# Variants of a nanobody against a bacterial SnoaL-like domain-containing protein

The target is a bacterial SnoaL-like domain-containing protein: MPINLPRPIAAYFAADRADGEAVARCFTEDAVVQDEGRTHGGRPAIAAWKADASARYAYTSEPVAMDESDGRTVVTCHLAGDFPGSPVDLRFFFRLQGDKIASLEIIP

The starting nanobody, numbered sequentially rather than by an antibody scheme: QLQLVESGGGLVQAGGSMRLSCAASGTIGYYLIGWHRQAPGKQRELVAKIVGDSLTYDDSVKGRFTISRDNTKNTVYLQMNSLKVEDTAVYYCAAISLAGSLRGYWGQGTQVTVSS

Co-folded model of the target and the binder:
């Protein structure tokens, strides 16, 4: 059974299947994403961050755990597919503000 | 764009040792890094991977191969001991971005030939 995600986080994962503009709308106007040691601030930068993909793989993504740490919701996702080094667990650290995401950090 | 360059391959006698290096053009701590190999007539297969502090090995190389990294040199290594003829393959370094869209980067490969 899938775990129950907070609505803004569920919207993020649903939008991730669509496009970078949909992903950016899940965030507050001044939100930040930290990924690969870089910070992407604001919706235009976040949309560009998601649009900047090099290769596509066939994979499944399963949220398998959710916890809270220092005011952030931490979602552990199990990813499995034809990407190099599959499978892998990734941790998504979300800070929520109302019904939007104020920050996201992705760490293995 | 992350660029990966393998080195250290060559001809080695069975029972011998060899160390492969994968030099990256940027910071490597944000990627799942793996060594893969492709023997003649076979599909490319994962040999070893490192992600965060987690190390994983294919059963055929456990106890003989060690993956490691040096973050100051942005380099990942594969130490290969007790080499066997069946280890003969082209070895590829691969990095997968953990940015949710899983962008993949590959090196050019380095040939390892184990003679009996």
């Amino acid at each position: 059974m899938p775990i129950n995600l907070p609505r803004p986080i569920a919207a993020y994962f649903a939008a991730d299947r669509a496009d970078g503009e949909a992903v950016a709308r899940c965030f507050t106007e001044d939100a930040v994403v930290q990924d690969e040691g870089r910070t992407h601030g604001g919706r235009p930068a976040i949309a560009a961050w998601k649009a900047d993909a090099s290769a596509r793989y066939a994979y499944t993504s399963e949220p398998v755990a959710m916890d809270e740490s220092d005011g952030r919701t931490v979602v552990t996702c199990h990813l499995a597919g034809d990407f190099p080094g599959s499978p892998v667990d990734l941790r998504f650290f979300f800070r929520l503000q109302g019904d939007k995401i104020a920050s996201l950090e992705i760490i293995p | 764009q992350l660029q990966l360059v393998e080195s250290g391959g060559g001809l080695v006698q069975a029972g011998g040792s060899m160390r492969l290096s994968c030099a990256a053009s940027g910071t490597i701590g944000y990627y799942l890094i793996g060594w893969h190999r492709q023997a003649p007539g076979k599909q490319r297969e994962l040999v070893a991977k490192i992600v965060g502090d987690s190390l994983t090995y294919d059963d055929s190389v456990k106890g003989r191969f060690t993956i490691s990294r040096d973050n100051t040199k942005n380099t990942v290594y594969l130490q290969m001991n007790s080499l066997k003829v069946e280890d003969t393959a082209v070895y590829y370094c691969a990095a997968i971005s953990l940015a949710g869209s899983l962008r993949g980067y590959w090196g050019q490969g380095t040939q390892v030939t184990v003679s009996s």

Every structure and binding outcome described here is computed, with no measurement behind it.

## Trial 1: Leu96 and Thr103

When the binder is modelled with leucine in place of Ile96 and threonine in place of Arg103, the complex is destabilized. The starting design remains the incumbent, the best design so far.

In the incumbent's CDR3 loop, Ile96 rests against target Tyr57, Phe83 and Pro84, while Arg103 forms a salt bridge with target Asp52 and hydrogen-bonds to its backbone. The variant cannot be placed reliably, so the cost may lie in altered hydrophobic fit, the missing charge or both.

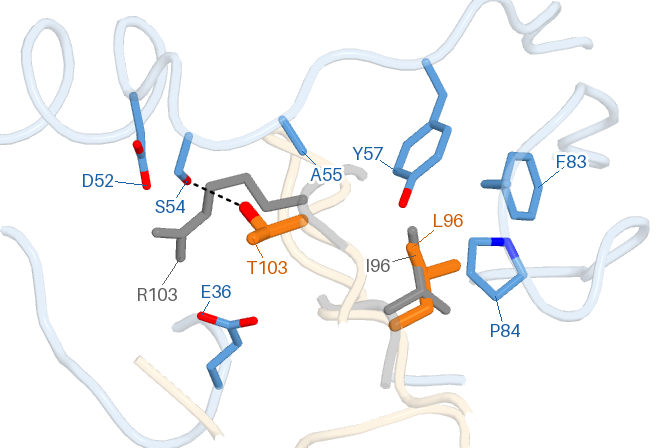
Binder Leu96 and Thr103 with target Asp52, Tyr57, Phe83 and Pro84, showing old side chains in gray, new ones in orange and target residues in blue. The close-ups each come from a single predicted structure, whose polar contacts are dashed; the description keeps to bonds found in a majority of the models.

## Trial 2: Gln30 and Ile31

According to the prediction, glutamine in place of Tyr30 and isoleucine in place of Tyr31 make the binder about as good at holding the target as before. The incumbent stays.

In CDR1, Tyr30 lies against target Glu36 and Gly37, which Gln30 only grazes. Ile31 keeps the packing of Tyr31 against target Glu36 but cannot supply its hydrogen bond. Neither tyrosine appears essential.

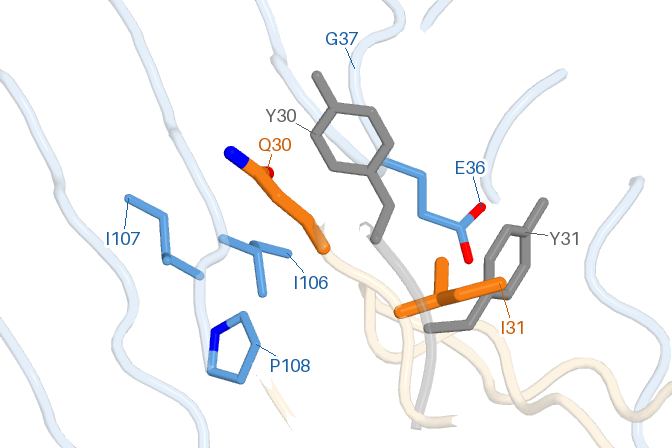
Binder Gln30 and Ile31 with target Glu36, Gly37 and Pro108.

## Trial 3: Ser30 and Arg96

With serine in place of Tyr30 and arginine in place of Ile96, predicted affinity comes out behind the incumbent's.

The changes remove a ring beside target Glu36 and a hydrophobic side chain beside target Tyr57, Phe83 and Pro84. No dependable pose emerges, although burying arginine's charge in that largely nonpolar patch is a plausible penalty.

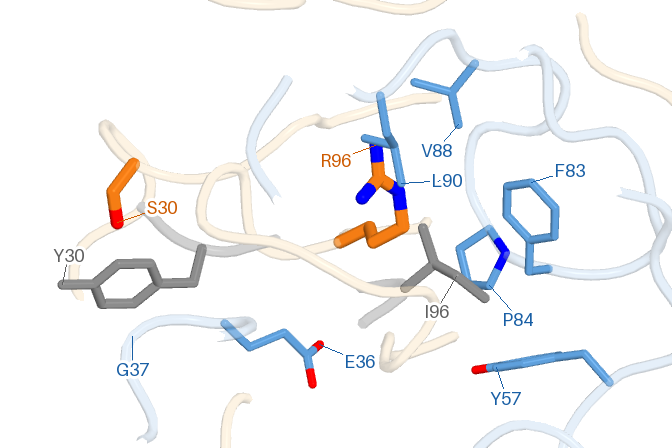
Binder Ser30 and Arg96 with target Glu36, Tyr57, Phe83 and Pro84.

## Trial 4: Trp100 and Tyr103

Tryptophan in place of Gly100, with tyrosine in place of Arg103, leaves the binder's predicted hold looser than the incumbent's.

In the incumbent's CDR3, the Gly100 backbone hydrogen-bonds to target Tyr59, and Arg103 pairs with target Asp52. Tyrosine cannot form that salt bridge, and tryptophan may be hard to accommodate, but the variant's placement is too uncertain to confirm either explanation.

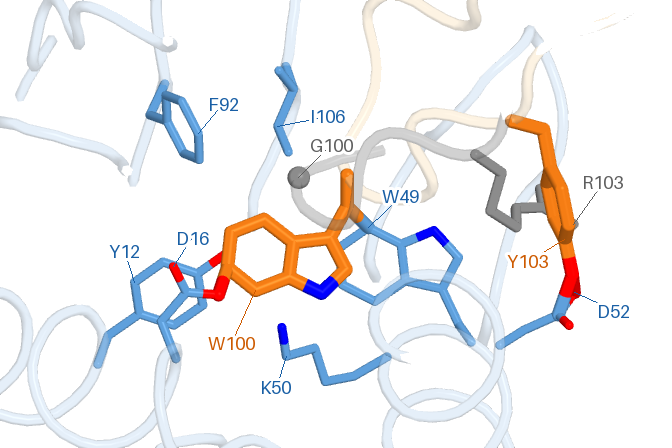
Binder Trp100 and Tyr103 with target Trp49, Lys50 and Asp52.

## Trial 5: Ser31 and Ala104

When serine in place of Tyr31 and alanine in place of Gly104 are modelled, the complex is stabilized. Both changes pass into the new incumbent.

Ser31 preserves the hydrogen bond to target Glu36 with a much smaller side chain. In CDR3, Gly104 only brushes target Tyr57, whereas Ala104 settles against target Pro84. The added methyl group may supply nonpolar contact and steady the loop, though either change could account for the gain.

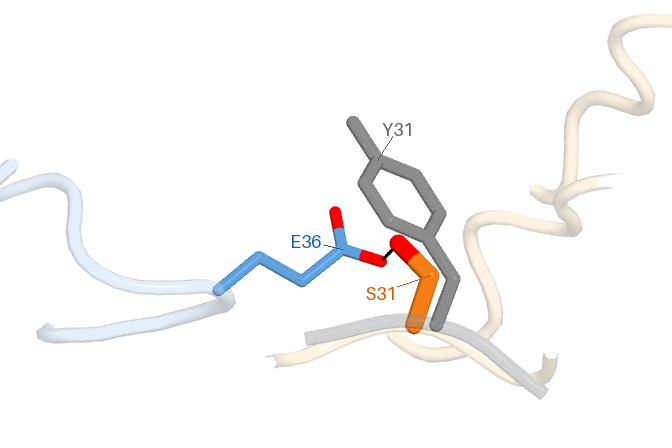
Serine in place of binder Tyr31, with target Glu36.

## Trial 6: Pro31 and Gly97

Proline in place of Ser31 and glycine in place of Ser97 are predicted to make the binder worse at holding the target, and neither is kept.

Both serines, one in CDR1 and one in CDR3, hydrogen-bond to target Glu36. Gly97 still bonds to it through the backbone, but Pro31 makes no lasting target contact. Proline has neither a hydroxyl nor a backbone NH, which probably makes it a poor partner for a carboxylate.

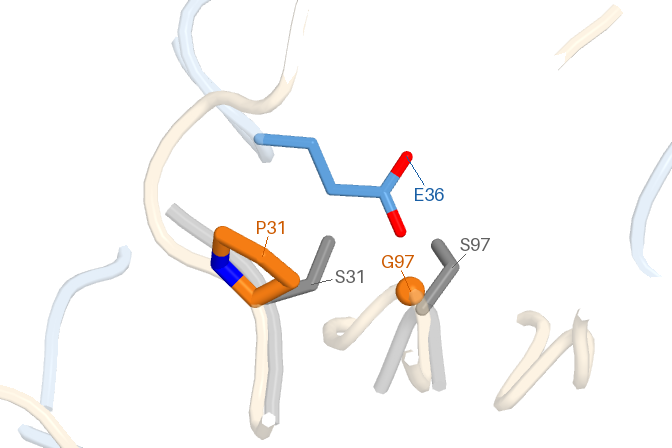
Binder Pro31 and Gly97 with target Glu36.

## Trial 7: Arg52 and Gly97

The computed affinity of the variant with arginine in place of Gly52 and glycine in place of Ser97 falls far behind the incumbent's.

Gly52, in CDR2, lightly touches target Pro108, and Ser97 bonds to target Glu36. With no trustworthy pose for the variant, the cause is unresolved. Arginine may be repelled by nearby target Arg91, while glycine may make CDR3 too flexible.

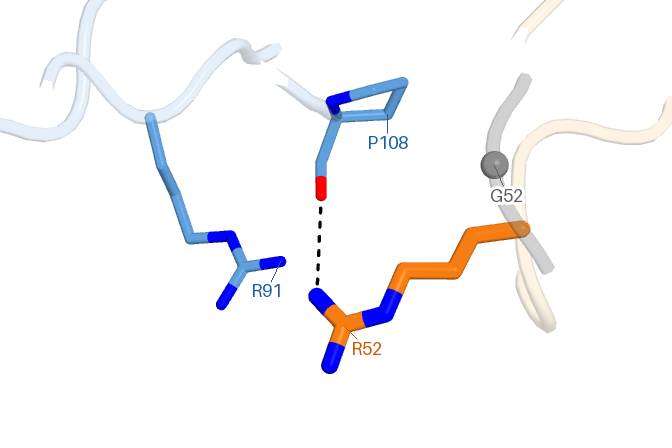
Arginine in place of binder Gly52, with target Arg91 and Pro108.

## Trial 8: Gly30 and Val98

Glycine in place of Tyr30 and valine in place of Leu98 loosen the modelled hold, so the incumbent stands.

Leu98 reaches from CDR3 into a hydrophobic cluster of target Phe83, Val88 and Leu90; the shorter valine meets only the last of these. Gly30 gives up the packing against target Glu36 and Gly37 and merely skims target Pro108. Together, the changes probably bury less surface.

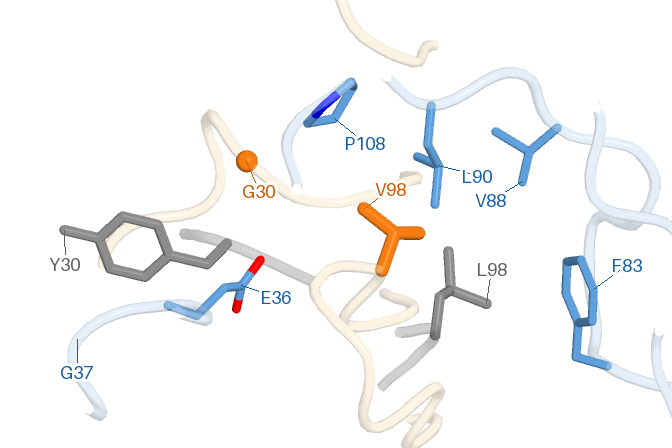
Binder Gly30 and Val98 with target Glu36, Phe83, Val88 and Leu90.

## Trial 9: Asn98 and Tyr103

Modelling asparagine in place of Leu98 and tyrosine in place of Arg103 destabilizes the complex relative to the incumbent.

Asn98 makes a backbone hydrogen bond to target Glu36 but lacks leucine's hydrophobic contacts, and binder Ser97 loses its own bond to that glutamate. Arg103, in this incumbent, lies against the like-charged target Arg56, while Tyr103 scarcely reaches target Asp52 or Arg56. Any relief of repulsion seems outweighed by the lost interactions.

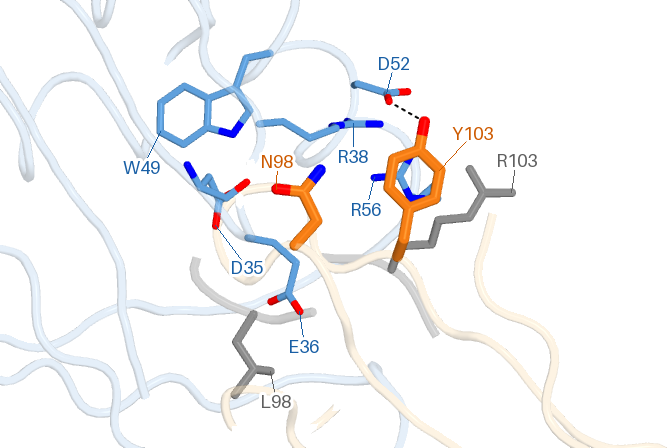
Binder Asn98 and Tyr103 with target Glu36, Asp52 and Arg56, the old binder superposed on the new pose.

## Trial 10: Gln30 and Lys52

According to the prediction, glutamine in place of Tyr30 and lysine in place of Gly52 make the binder worse than the incumbent at holding the target.

Both new residues pack against target Pro108, which Gly52 hardly meets. However, the Tyr30 contacts with target Glu36 and Gly37 disappear, and Lys52 sits close to target Arg91. Since Gln30 is tolerated in trial 2, repulsion between the positive charges is the likelier cause.

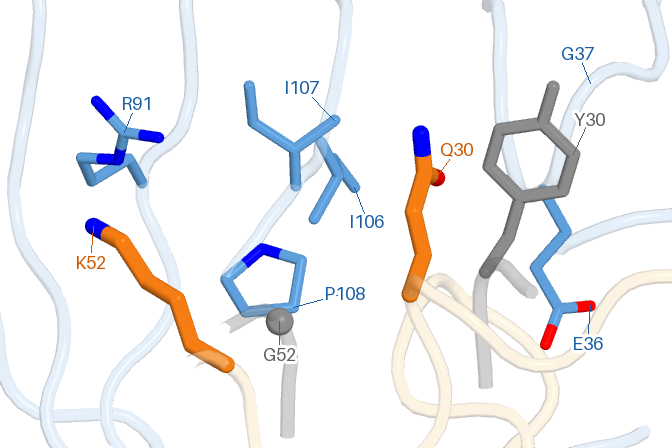
Binder Gln30 and Lys52 with target Glu36, Arg91 and Pro108.

## Trial 11: Lys99 and Asp101

With lysine in place of Ala99 and aspartate in place of Ser101, expected affinity trails the incumbent's by a wide margin.

In CDR3, Ala99 contacts target Ile106 and hydrogen-bonds through its backbone to target Lys50, while Ser101 rests on target Ala53. The variant yields no credible pose. Larger, charged side chains may be difficult to fit and to keep hydrated so near the target.

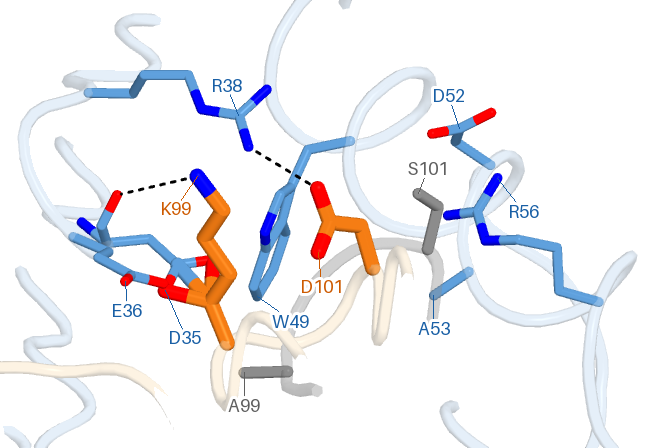
Binder Lys99 and Asp101 with target Asp35, Trp49, Asp52 and Ala53.

## Trial 12: Phe32 and Met100

Phenylalanine in place of Leu32 and methionine in place of Gly100 leave the predicted hold about as it was, and the incumbent is retained.

Phe32, in CDR1, adds target Phe83 to leucine's contacts with target Gly85 and Val88. Met100 loses glycine's backbone bond to target Lys50 and finds no stable partner. Binder Tyr30, Leu98 and Ala99 also lose their packing against target Glu36, Val88 and Ile106, respectively. Gains and losses may cancel, and position 100 evidently need not be glycine.

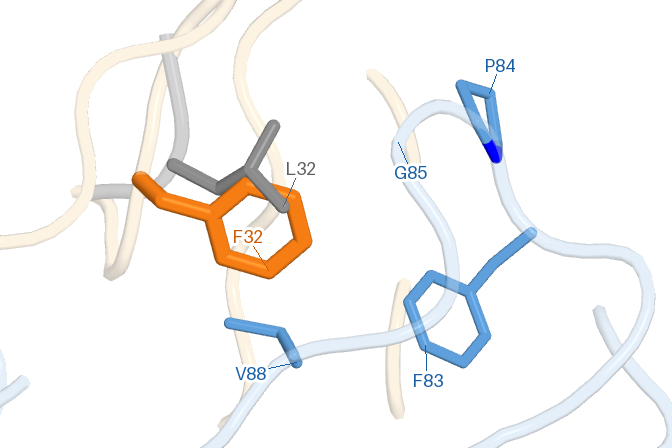
Phenylalanine in place of binder Leu32, with target Phe83, Gly85 and Val88.

## Trial 13: Arg96 and Gln100

When arginine in place of Ile96 and glutamine in place of Gly100 are modelled, the complex is greatly destabilized, and both are dropped.

The incumbent's Ile96 meets target Pro84, and its Gly100 backbone bonds to target Lys50; the variant's contacts cannot be assigned with confidence. As in trial 3, a charge facing a nonpolar patch is suspect, though glutamine may contribute.

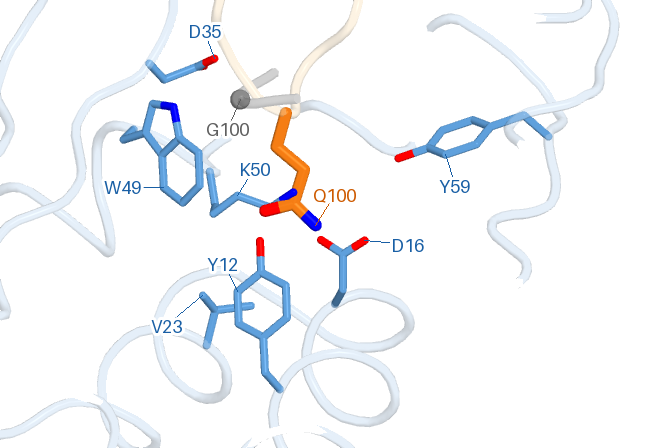
Binder Gln100 with target Asp35, Lys50 and Tyr59, the variant superposed on the earlier design's pose.

## Trial 14: Tyr98 and Val99

Tyrosine in place of Leu98 and valine in place of Ala99 are computed to make the binder less able than the incumbent to hold the target.

Despite its size, Tyr98 keeps only target Leu90 among leucine's partners. Val99 lies against target Glu36, without alanine's backbone bond to target Lys50 or its contact with target Ile106. The extra bulk may keep this part of CDR3 from seating fully.

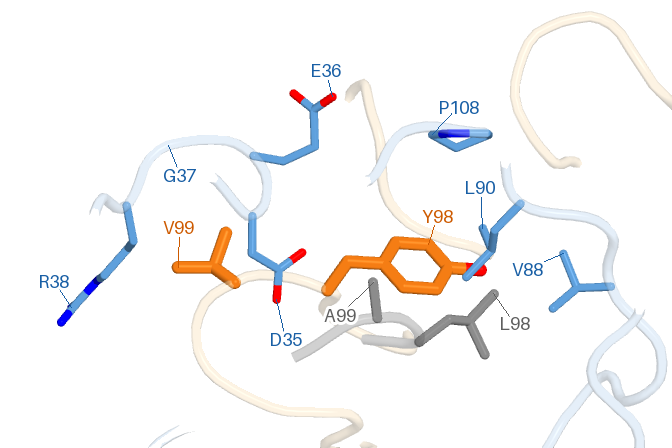
Binder Tyr98 and Val99 with target Glu36, Val88 and Leu90, the old binder superposed on the new pose.

## Trial 15: Thr28 and Gly99

With threonine in place of Ile28 and glycine in place of Ala99, predicted affinity comes out far ahead. This variant becomes the incumbent.

Position 28, in CDR1, has no persistent target contact before or after. Gly99 keeps the backbone bond to target Lys50 but no longer packs against target Ile106. Elsewhere, binder Thr27 gains a backbone hydrogen bond to target Arg38, and binder Ser101 meets target Asp52. Binder Arg103 escapes the like charge of target Arg56, while binder Tyr30 loses its packing against target Glu36.

Removing the methyl group may let CDR3 settle more favorably, although an indirect contribution from Thr28 cannot be excluded.

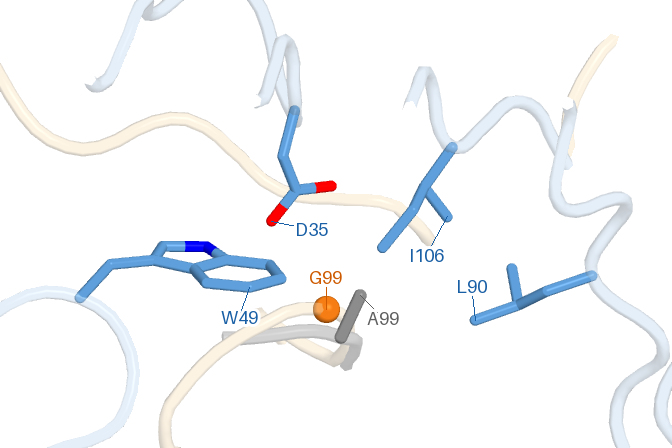
Glycine in place of binder Ala99, with target Asp35, Trp49, Leu90 and Ile106.

## Trial 16: Gln52 and Ile98

Glutamine in place of Gly52 and isoleucine in place of Leu98 leave the modelled hold essentially unchanged, so neither is adopted.

Gln52 rests against target Pro108 without adding charge. Ile98 retains the backbone bond to target Glu36 and contact with target Leu90 but loses target Phe83 and Val88, and binder Ser31 stops packing against target Glu36. Val98 loses the same hydrophobic partners in trial 8, so those contacts alone do not decide the outcome. Isoleucine's larger nonpolar volume, or the Gln52 contact, may compensate.

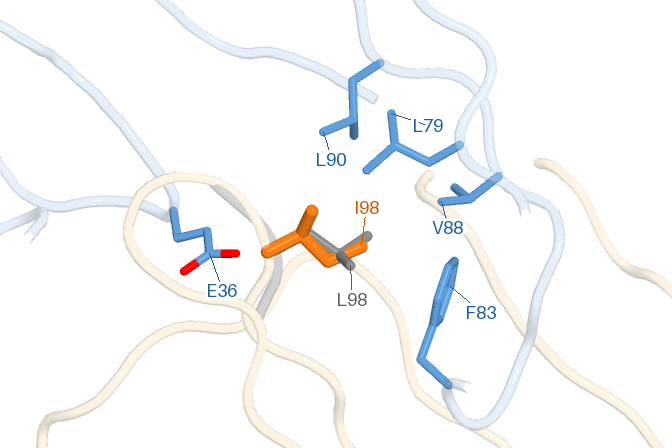
Isoleucine in place of binder Leu98, with target Glu36, Phe83, Val88 and Leu90.

## Trial 17: Val96 and Thr97

When valine in place of Ile96 and threonine in place of Ser97 are modelled, the complex is stabilized, and both are carried forward.

Val96 maintains the contact with target Pro84. Thr97 packs against target Glu36 instead of hydrogen-bonding to it, and neighboring binder Leu98 now also reaches target Leu79. The compact, β-branched pair may seat that leucine more deeply, though their contributions cannot be separated.

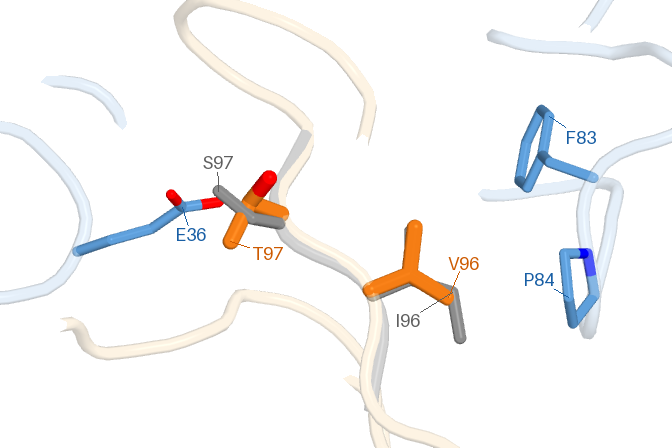
Binder Val96 and Thr97 with target Glu36, Phe83 and Pro84.

## The design with Thr28, Ser31, Val96, Thr97, Gly99 and Ala104

The best design overall combines the changes of trials 5, 15 and 17. Its interface is modelled with confidence, and it is predicted to bind far better than the start.

Its sequence is: QLQLVESGGGLVQAGGSMRLSCAASGTTGYSLIGWHRQAPGKQRELVAKIVGDSLTYDDSVKGRFTISRDNTKNTVYLQMNSLKVEDTAVYYCAAVTLGGSLRAYWGQGTQVTVSS

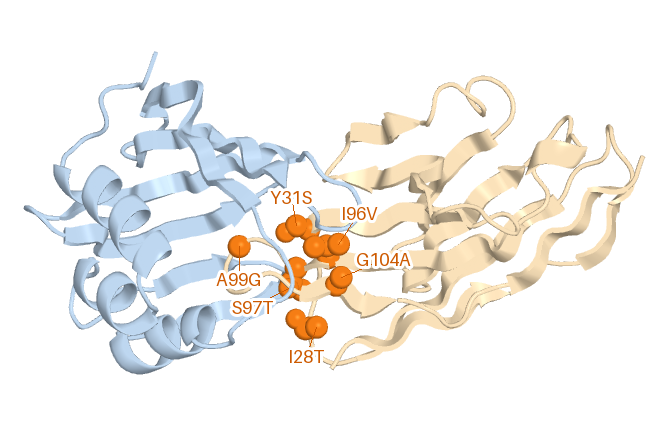
The final complex, with the target in pale blue, the binder in pale orange and side chains that differ from the start as orange spheres.

## What the target wants from a binder

The predictions favor an interface carried mainly by CDR3 and centered on hydrophobic contact. Binder position 98 suits leucine, which meets target Leu79, Phe83, Val88 and Leu90; isoleucine appears tolerable. Compact nonpolar residues, valine at 96 and alanine at 104, suit target Pro84. Binder Leu102 covers target Tyr57, Tyr59 and Phe83, while binder His36, Leu46, Lys49 and Trp106 engage the target loop from Pro84 to Pro87, although alternatives to these residues are untested.

Around this center, the predictions favor small residues and polar contacts. Binder Ser31 and Thr97 meet target Glu36, the backbones of binder Gly99 and Gly100 bond to target Lys50, and binder Ser101 and Arg103 engage target Asp52, the arginine through a salt bridge.

Because every trial pairs its changes, single-residue preferences remain inferences. Within that limit, the predictions favor a binder that avoids positive charge at 52 and 96, proline at 31, glycine at 97, a shorter, polar or aromatic residue at 98, bulk at 99, an acid at 101 and the loss of arginine at 103.